Biochemist: A lone tryptophan stands out among the mostly aliphatic side chains of this site, on a lupeol synthase-like protein from Pentapetalae. We have a helical minibinder of 66 residues to set against it.

The target sequence is MSSKNMTLVLFQKLYPEHKKRKIENFISKAAQFLEEIQHPEGSWYGNWGICFIYGTWFGLQGLKAAGKTYNNCLAIRKGVDFLLKTQREDGGWGESYLSCPKKVYIPMEGNQSNLVHTAMALMGLIVGDQEHLSTVGSS

The starting binder is SELKDVLENFIKKALPQIKRLEKEVKKIKKSGDSEESREKIRAKLNEIRQLKQFIRYARRLIKKEN

Here is the predicted structure of the unmutated complex.
Amino acid sequence: MSSKNMTLVLFQKLYPEHKKRKIENFISKAAQFLEEIQHPEGSWYGNWGICFIYGTWFGLQGLKAAGKTYNNCLAIRKGVDFLLKTQREDGGWGESYLSCPKKVYIPMEGNQSNLVHTAMALMGLIVGDQEHLSTVGSS
Amino acid sequence: SELKDVLENFIKKALPQIKRLEKEVKKIKKSGDSEESREKIRAKLNEIRQLKQFIRYARRLIKKEN
Repeated sequence: MSSKNMTLVLFQKLYPEHKKRKIENFISKAAQFLEEIQHPEGSWYGNWGICFIYGTWFGLQGLKAAGKTYNNCLAIRKGVDFLLKTQREDGGWGESYLSCPKKVYIPMEGNQSNLVHTAMALMGLIVGDQEHLSTVGSS
Repeated sequence: SELKDVLENFIKKALPQIKRLEKEVKKIKKSGDSEESREKIRAKLNEIRQLKQFIRYARRLIKKEN
């Protein structure tokens, strides 16, 4: 090390590490933001008509992309918990269109489910913790 | 695996639902053209599109499991 061209070696090492640290900082801040805006019951607000199930799938995707896992991230565990707690008796999911305007999770009337909502919830559980799929599937 | 079984069950239910929605759209179109009927058609077409997207994603996941 002491006999090498220090300017060239430092430049090469510093340059790759600098870009890596910037990317890591951005990812860390994005994960922190997702954790900050998570609702107490573990959901995320979606803002596009399929509110909390969609928002929770999106939030879990973001945390997973940031390198978080079920075992090391409380927010992921809370998001998975929200999806499991909102499952209908038939094994599916169904969220009322009233959830978005009222800004609170409201299930569909009559314990109904909807295949689109079910698909979103399943994708959220897959992203969040595939090990819990055995309890979801009971089907 | 159980993930594969869950995804296959979703596809099994979603394909007939798409066919039902397509038949409903055709029926509404035959009964007349109004603002109300156009809104119903749009909602059903949107659901069809979403179900097709999820079926494609589910099939990709099943393929990766194999």

What kind of evidence do we have?

Structural biologist: The structures and outcomes are all computed, and no experiment confirms them. Your tryptophan is the target's Trp57. In the starting model, the binder's first and second helices lie against a helical, largely hydrophobic stretch of the target running from Leu115 to Ser134. Every replacement is in the binder, and each candidate is compared with the running best, initially the starting design.

Biochemist: What happens with Phe10Asn and Lys13Met, in the first helix?

Structural biologist: That candidate ranks far lower and has no reliable pose. Phe10 originally covers the target's Leu115 and Ala119, while Lys13 leans on Leu115. Small, polar asparagine is probably a poor cover for that greasy patch, though the two effects cannot be separated.

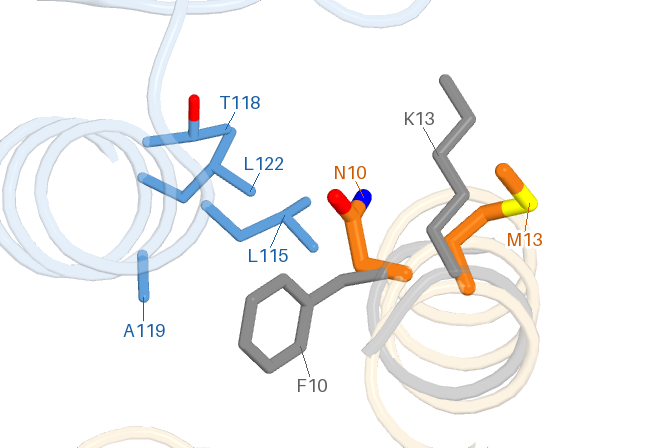
Phe10Asn and Lys13Met overlaid on the earlier pose near target Leu115 and Ala119, with old side chains gray, new ones orange and target residues blue. Dashes in these pictures mark polar contacts in a single prediction; the text goes by what most predictions agree on, which may be fewer bonds.

Biochemist: And Glu47Leu with Leu61Tyr, in the second helix?

Structural biologist: It scores far below the running best. Glu47 only grazes the target's Val116, and Leu61 rests on its Ile126. Both replacements add nonpolar surface, but the model cannot place this binder with confidence, so the cause is unclear.

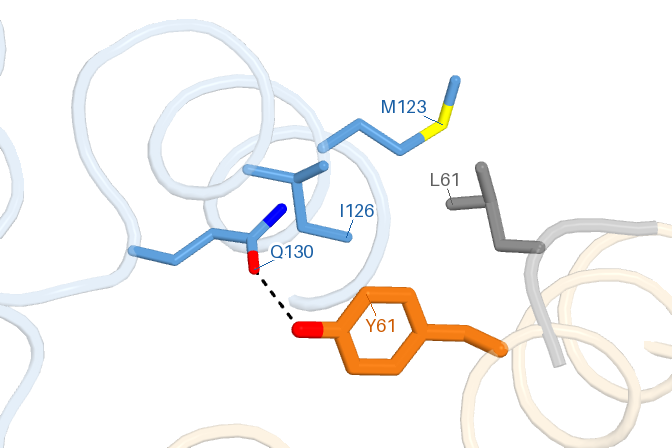
Leu61Tyr with target Met123, Ile126 and Gln130.

Biochemist: How do Phe54Tyr and Leu61Phe fare?

Structural biologist: They are predicted to bind more weakly as a pair. Phe54 lies on the target's Ala119, and tyrosine extends that to its Trp57 and Met120. Phe61 keeps the contact with Ile126, while binder Glu2 loses target Ser134. Burying a hydroxyl may carry a cost; in any case, touching more residues does not guarantee improvement.

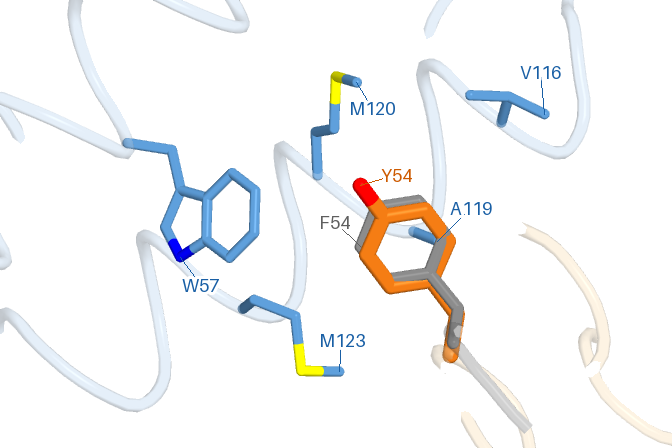
Phe54Tyr with target Trp57, Ala119 and Met120.

Biochemist: What about Ala14Tyr with Gln17Glu?

Structural biologist: The pair is predicted to be very damaging, leaving the pose uncertain. In the running best, Ala14 brushes the target's Leu115 and Gln17 sits against it. A large ring could crowd that leucine, or a charge could be unwelcome beside it.

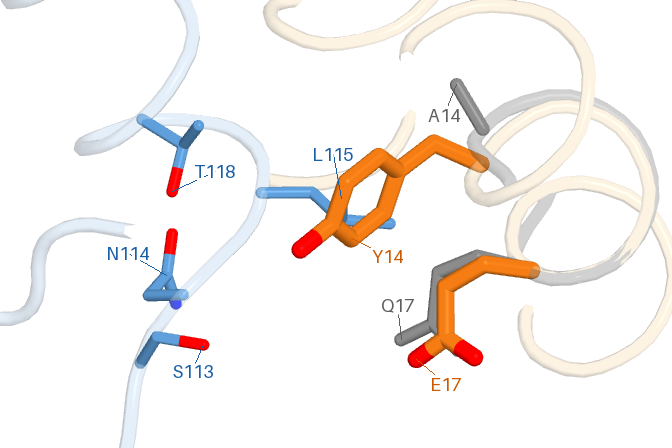
Ala14Tyr and Gln17Glu overlaid on the earlier pose near target Asn114 and Leu115.

Biochemist: Do Leu7Val and Leu51Phe make a difference?

Structural biologist: They rank much lower, with no dependable pose. Leu7 just reaches the target's Ile126, and Leu51 fits against its Leu115 and Val116. Valine shortens the first side chain and phenylalanine enlarges the second, so shape may matter even when everything stays hydrophobic.

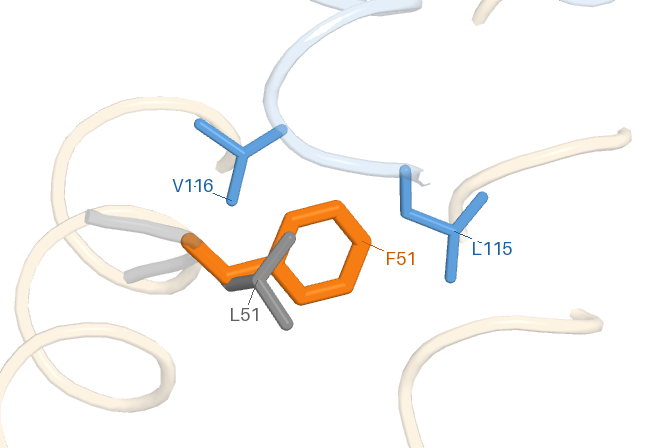
Leu51Phe overlaid on the earlier pose beside target Leu115 and Val116.

Biochemist: What of Leu3Val with Lys13Ile?

Structural biologist: This candidate scores far below the running best, and its placement is unresolved. Leu3 normally touches the target's Ile126 and Leu133, and Lys13 its Leu115. Both new residues are shorter and beta-branched, which could cost reach and helix stability.

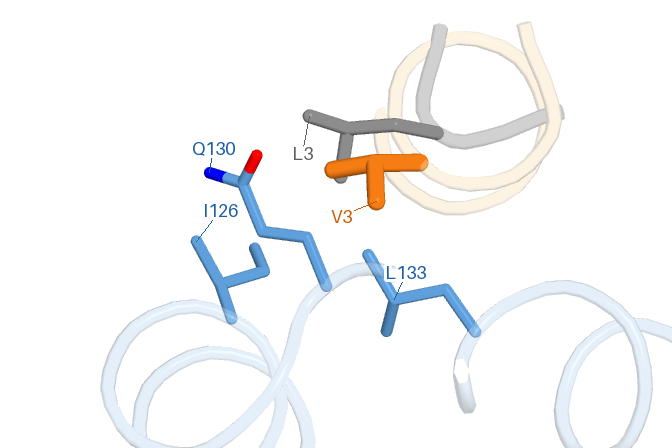
Leu3Val overlaid on the earlier pose near target Ile126 and Leu133.

Biochemist: Suppose we take Leu3Phe and Glu47Arg.

Structural biologist: The binder is predicted to bind much more weakly. A rigid ring replaces the leucine lying on target Ile126 and Leu133, and the charge reverses near target Val116. Without a trustworthy pose, neither can be singled out.

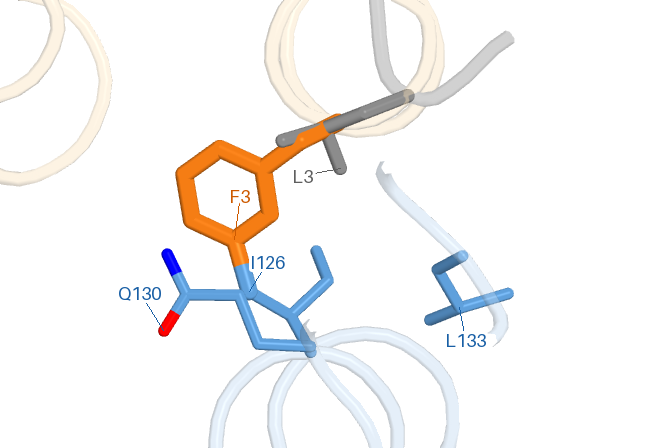
Leu3Phe with target Ile126, Gln130 and Leu133.

Biochemist: And Ala14Val together with Leu51Phe?

Structural biologist: That ranks far lower, again without a settled pose. Both add bulk near the target's Leu115. Phe51 has now appeared in two large losses, which suggests limited room there, though it has a companion replacement each time.

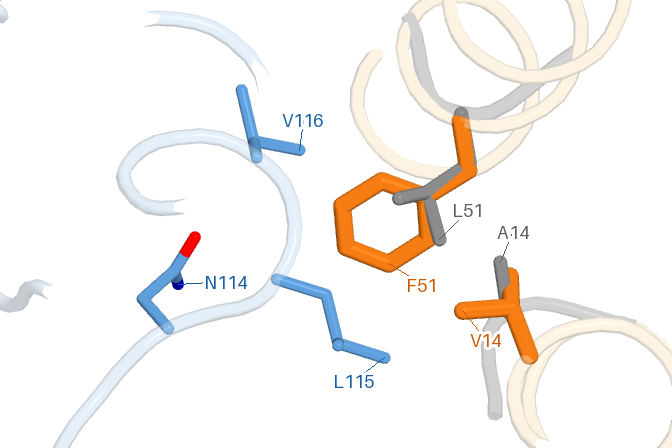
Ala14Val and Leu51Phe overlaid on the earlier pose near target Leu115 and Val116.

Biochemist: How does Leu3Val do alongside Gln17Tyr?

Structural biologist: It scores below the running best. Valine may fall short of the target's Ile126 and Leu133, while tyrosine puts a ring where glutamine meets its Leu115. The pose is too uncertain to establish new contacts.

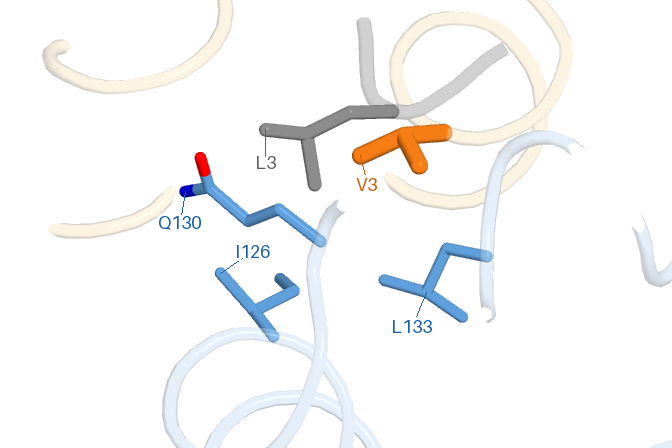
Leu3Val with target Ile126, Gln130 and Leu133.

Biochemist: What comes of Phe10Leu with Leu51Trp?

Structural biologist: They are predicted to be severely damaging, and no convincing pose emerges. Both original residues touch the target's Leu115. Shrinking one while enlarging the other may spoil the fit around it.

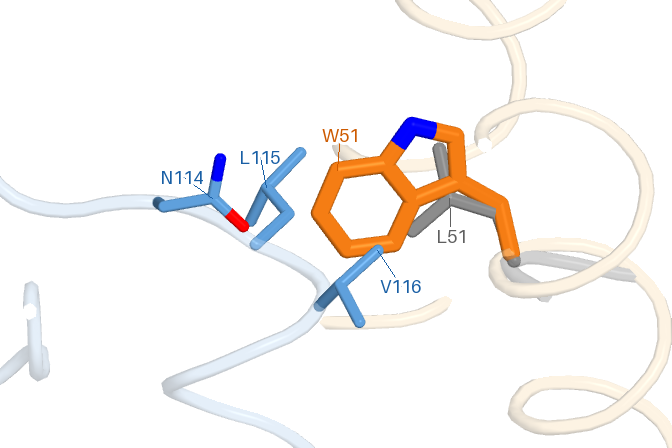
Leu51Trp overlaid on the earlier pose beside target Leu115 and Val116.

Biochemist: What about Glu2Arg and Leu61Ile?

Structural biologist: This candidate is predicted to bind more tightly and becomes the running best. Arg2 meets the target's Ser134 as glutamate does, and Ile61 takes over leucine's contact with Ile126. The contacts therefore do not explain the gain. A positive charge near the target's Glu131 might help, as might isoleucine's different shape.

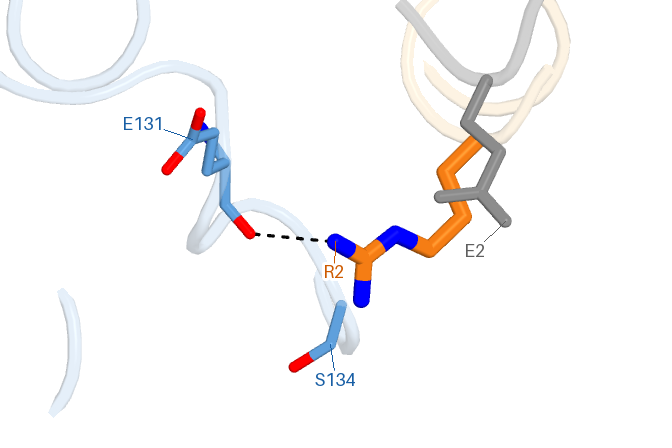
Glu2Arg with target Glu131 and Ser134.

Biochemist: On that background, what do Phe10Trp and Tyr57Glu do?

Structural biologist: They rank far higher, and both carry forward into the new running best. By this point Phe10 touches the target's Leu115, Ala119 and Leu122. Tryptophan keeps those, adds Thr118 and hydrogen-bonds to the backbone of Leu115. Binder Glu57 lies on target Met123 just as the tyrosine does, and Ile61 now reaches Met123 too. The indole, with its broad face and NH donor, is the likelier explanation, but it is not tested alone.

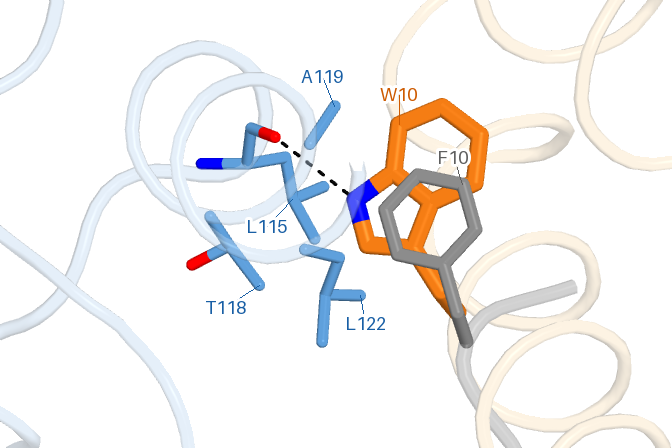
Phe10Trp with target Leu115, Thr118, Ala119 and Leu122.

Biochemist: And Leu7Val with Trp10Val?

Structural biologist: The pair scores far below the running best and cannot be placed reliably. Valine can neither span the tryptophan's patch nor donate its side-chain hydrogen bond. Shortening Leu7, which now rests on target Ile126, may compound the loss.

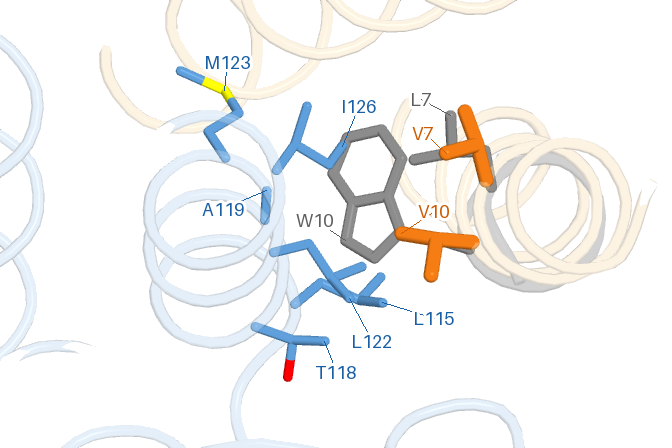
Trp10Val and Leu7Val with target Leu115, Ala119, Leu122 and Ile126.

Biochemist: What about Lys64Glu and Glu65Gln, near the C terminus?

Structural biologist: They are predicted to be tolerated, with essentially no change, so the running best stays. Neither position holds a steady contact with the target before or after, which probably explains the indifference to charge.

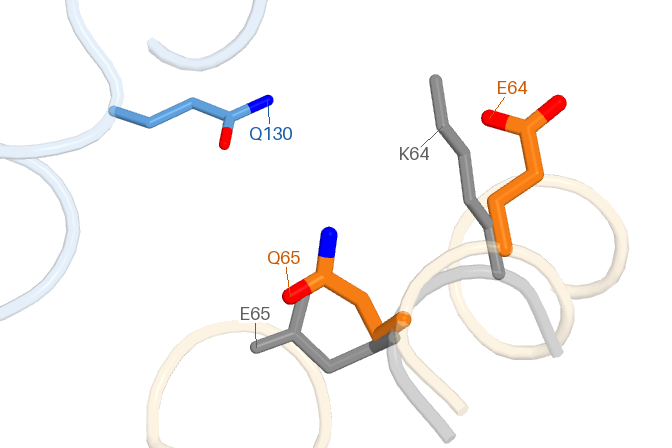
Lys64Glu and Glu65Gln with target Gln130.

Biochemist: How does Arg2Ile with Ala58Leu compare?

Structural biologist: It ranks about level and is not kept. In the running best, Arg2 hydrogen-bonds to the backbone of target Ser134 and touches Gly137; isoleucine retains only the packing on Ser134. Leu58, like alanine, merely skims target Met123. The arginine's hydrogen bond seems dispensable, unless leucine compensates.

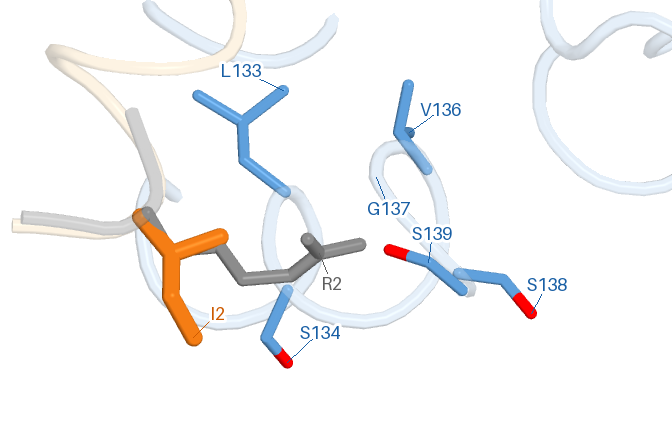
Arg2Ile with target Ser134 and Gly137.

Biochemist: What happens with Gln50Glu and Phe54Asn?

Structural biologist: The candidate is predicted to bind far more weakly. Phe54 now spans the target's Trp57, Ala119, Met120 and Met123, whereas asparagine keeps only Ala119. Glu50 stays on target Val116, and binder Lys13 gains a hydrogen bond to the backbone of target Ser139. Lost hydrophobic cover is the likely cause, though a charge beside Val116 could contribute.

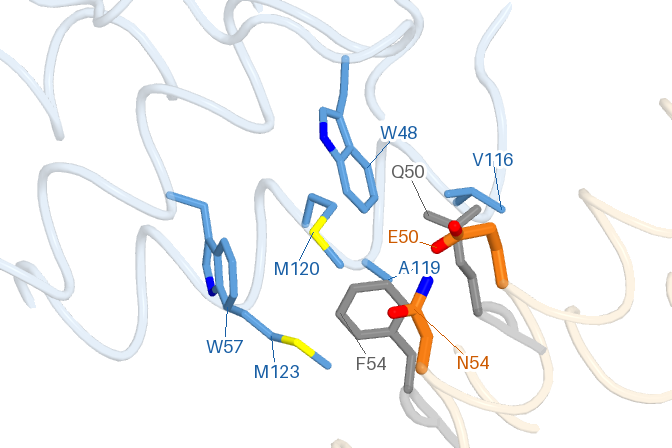
Phe54Asn and Gln50Glu with target Trp57, Val116, Ala119, Met120 and Met123.

Biochemist: And Ala58Tyr with Ile61Tyr?

Structural biologist: They score about even with the running best, which stands. Where alanine hardly reaches target Met123, Tyr58 lies against Ala119, Leu122 and Met123 and hydrogen-bonds to the Ala119 backbone. Tyr61 keeps target Ile126 but gives up Met123. Gain and loss may cancel, and a ring at position 61 is apparently acceptable in this setting.

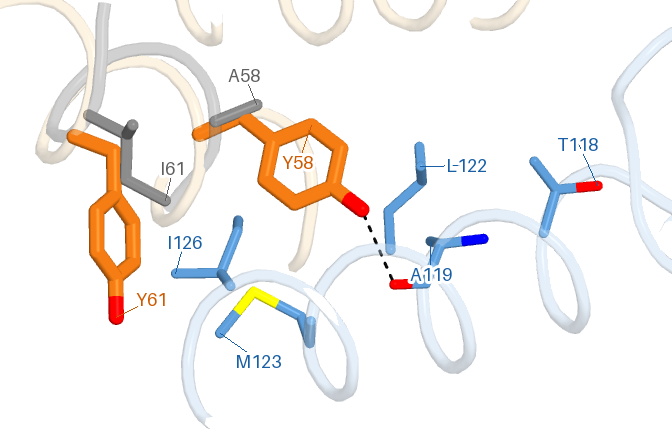
Ala58Tyr and Ile61Tyr with target Ala119, Leu122, Met123 and Ile126.

Biochemist: What do Leu3Val and Trp10Ala give?

Structural biologist: A candidate that ranks lower, with a shifted pose. Ala10 touches only the target's Leu115 and makes no hydrogen bond. Val3 loses target Gln130 and scarcely reaches Ile126 and Leu133. Binder Val6 and Leu7 move onto target Ala119, and Leu7 trades Ile126 for Met123, while binder Arg2 and Gln17 lose Ser134 and Leu115 respectively. The helix seems to slide toward the space the indole vacates.

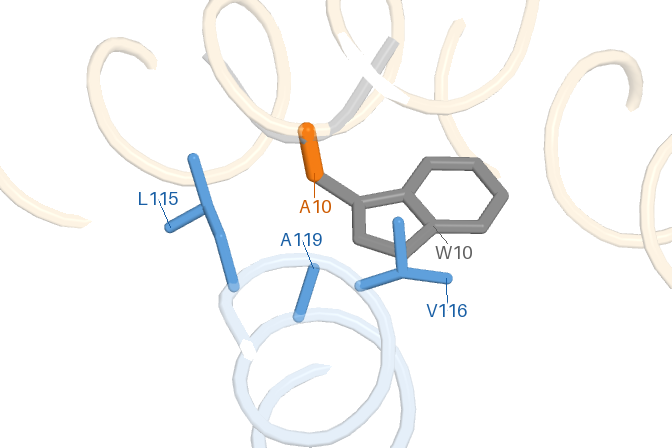
Trp10Ala near target Leu115, Val116 and Ala119, with the old binder overlaid on the new pose.

Biochemist: How about Gln50Val with Leu51Met?

Structural biologist: That pair is predicted to be damaging. Val50 still meets the target's Val116, and Met51 its Leu115 and Val116, so the contacts offer no explanation. Valine's lower helix propensity or methionine's flexibility might be responsible.

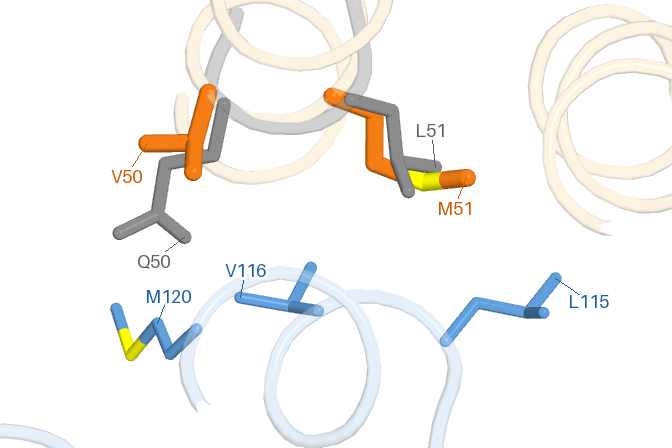
Gln50Val and Leu51Met with target Leu115, Val116 and Met120.

Biochemist: Which design is best overall?

Structural biologist: The one carrying Glu2Arg, Phe10Trp, Tyr57Glu and Leu61Ile. It ranks far higher than the start, and its interface is predicted with confidence.

Its sequence is SRLKDVLENWIKKALPQIKRLEKEVKKIKKSGDSEESREKIRAKLNEIRQLKQFIREARRIIKKEN

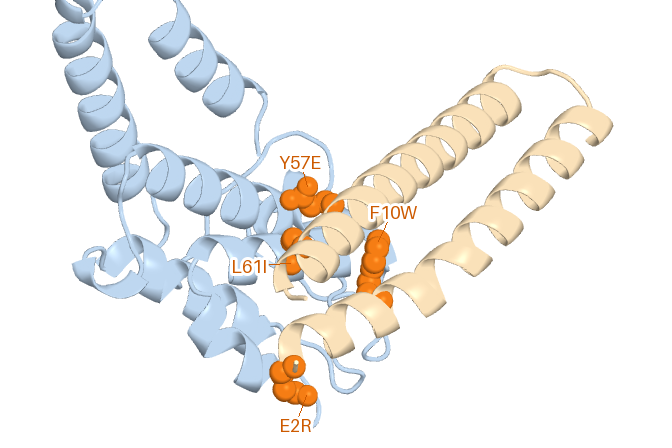
The final complex, with the target pale blue, the binder pale orange and side chains that differ from the start as orange spheres.

Biochemist: So what does this target want from a binder?

Structural biologist: The predictions favor well-fitted hydrophobic cover, centered on two aromatic residues. Tryptophan at binder position 10 spans the target's Leu115, Thr118, Ala119 and Leu122 and donates a backbone hydrogen bond. Phenylalanine at 54 covers the target's Trp57, Ala119, Met120 and Met123. Around them, the predictions favor leucines at 3 and 7 against target Ile126, leucine at 51 against Leu115 and Val116, and isoleucine at 61 against Met123 and Ile126. Binder Lys13, Gln17 and Gln50 border the patch and look worth keeping.

Binder positions 2, 58, 64 and 65 appear more forgiving, and glutamate serves at 57. Because the replacements come in pairs, each preference is an inference, but the predictions argue against small or polar residues at 10 and 54, valine at 3 or 7, and aromatic bulk at 51.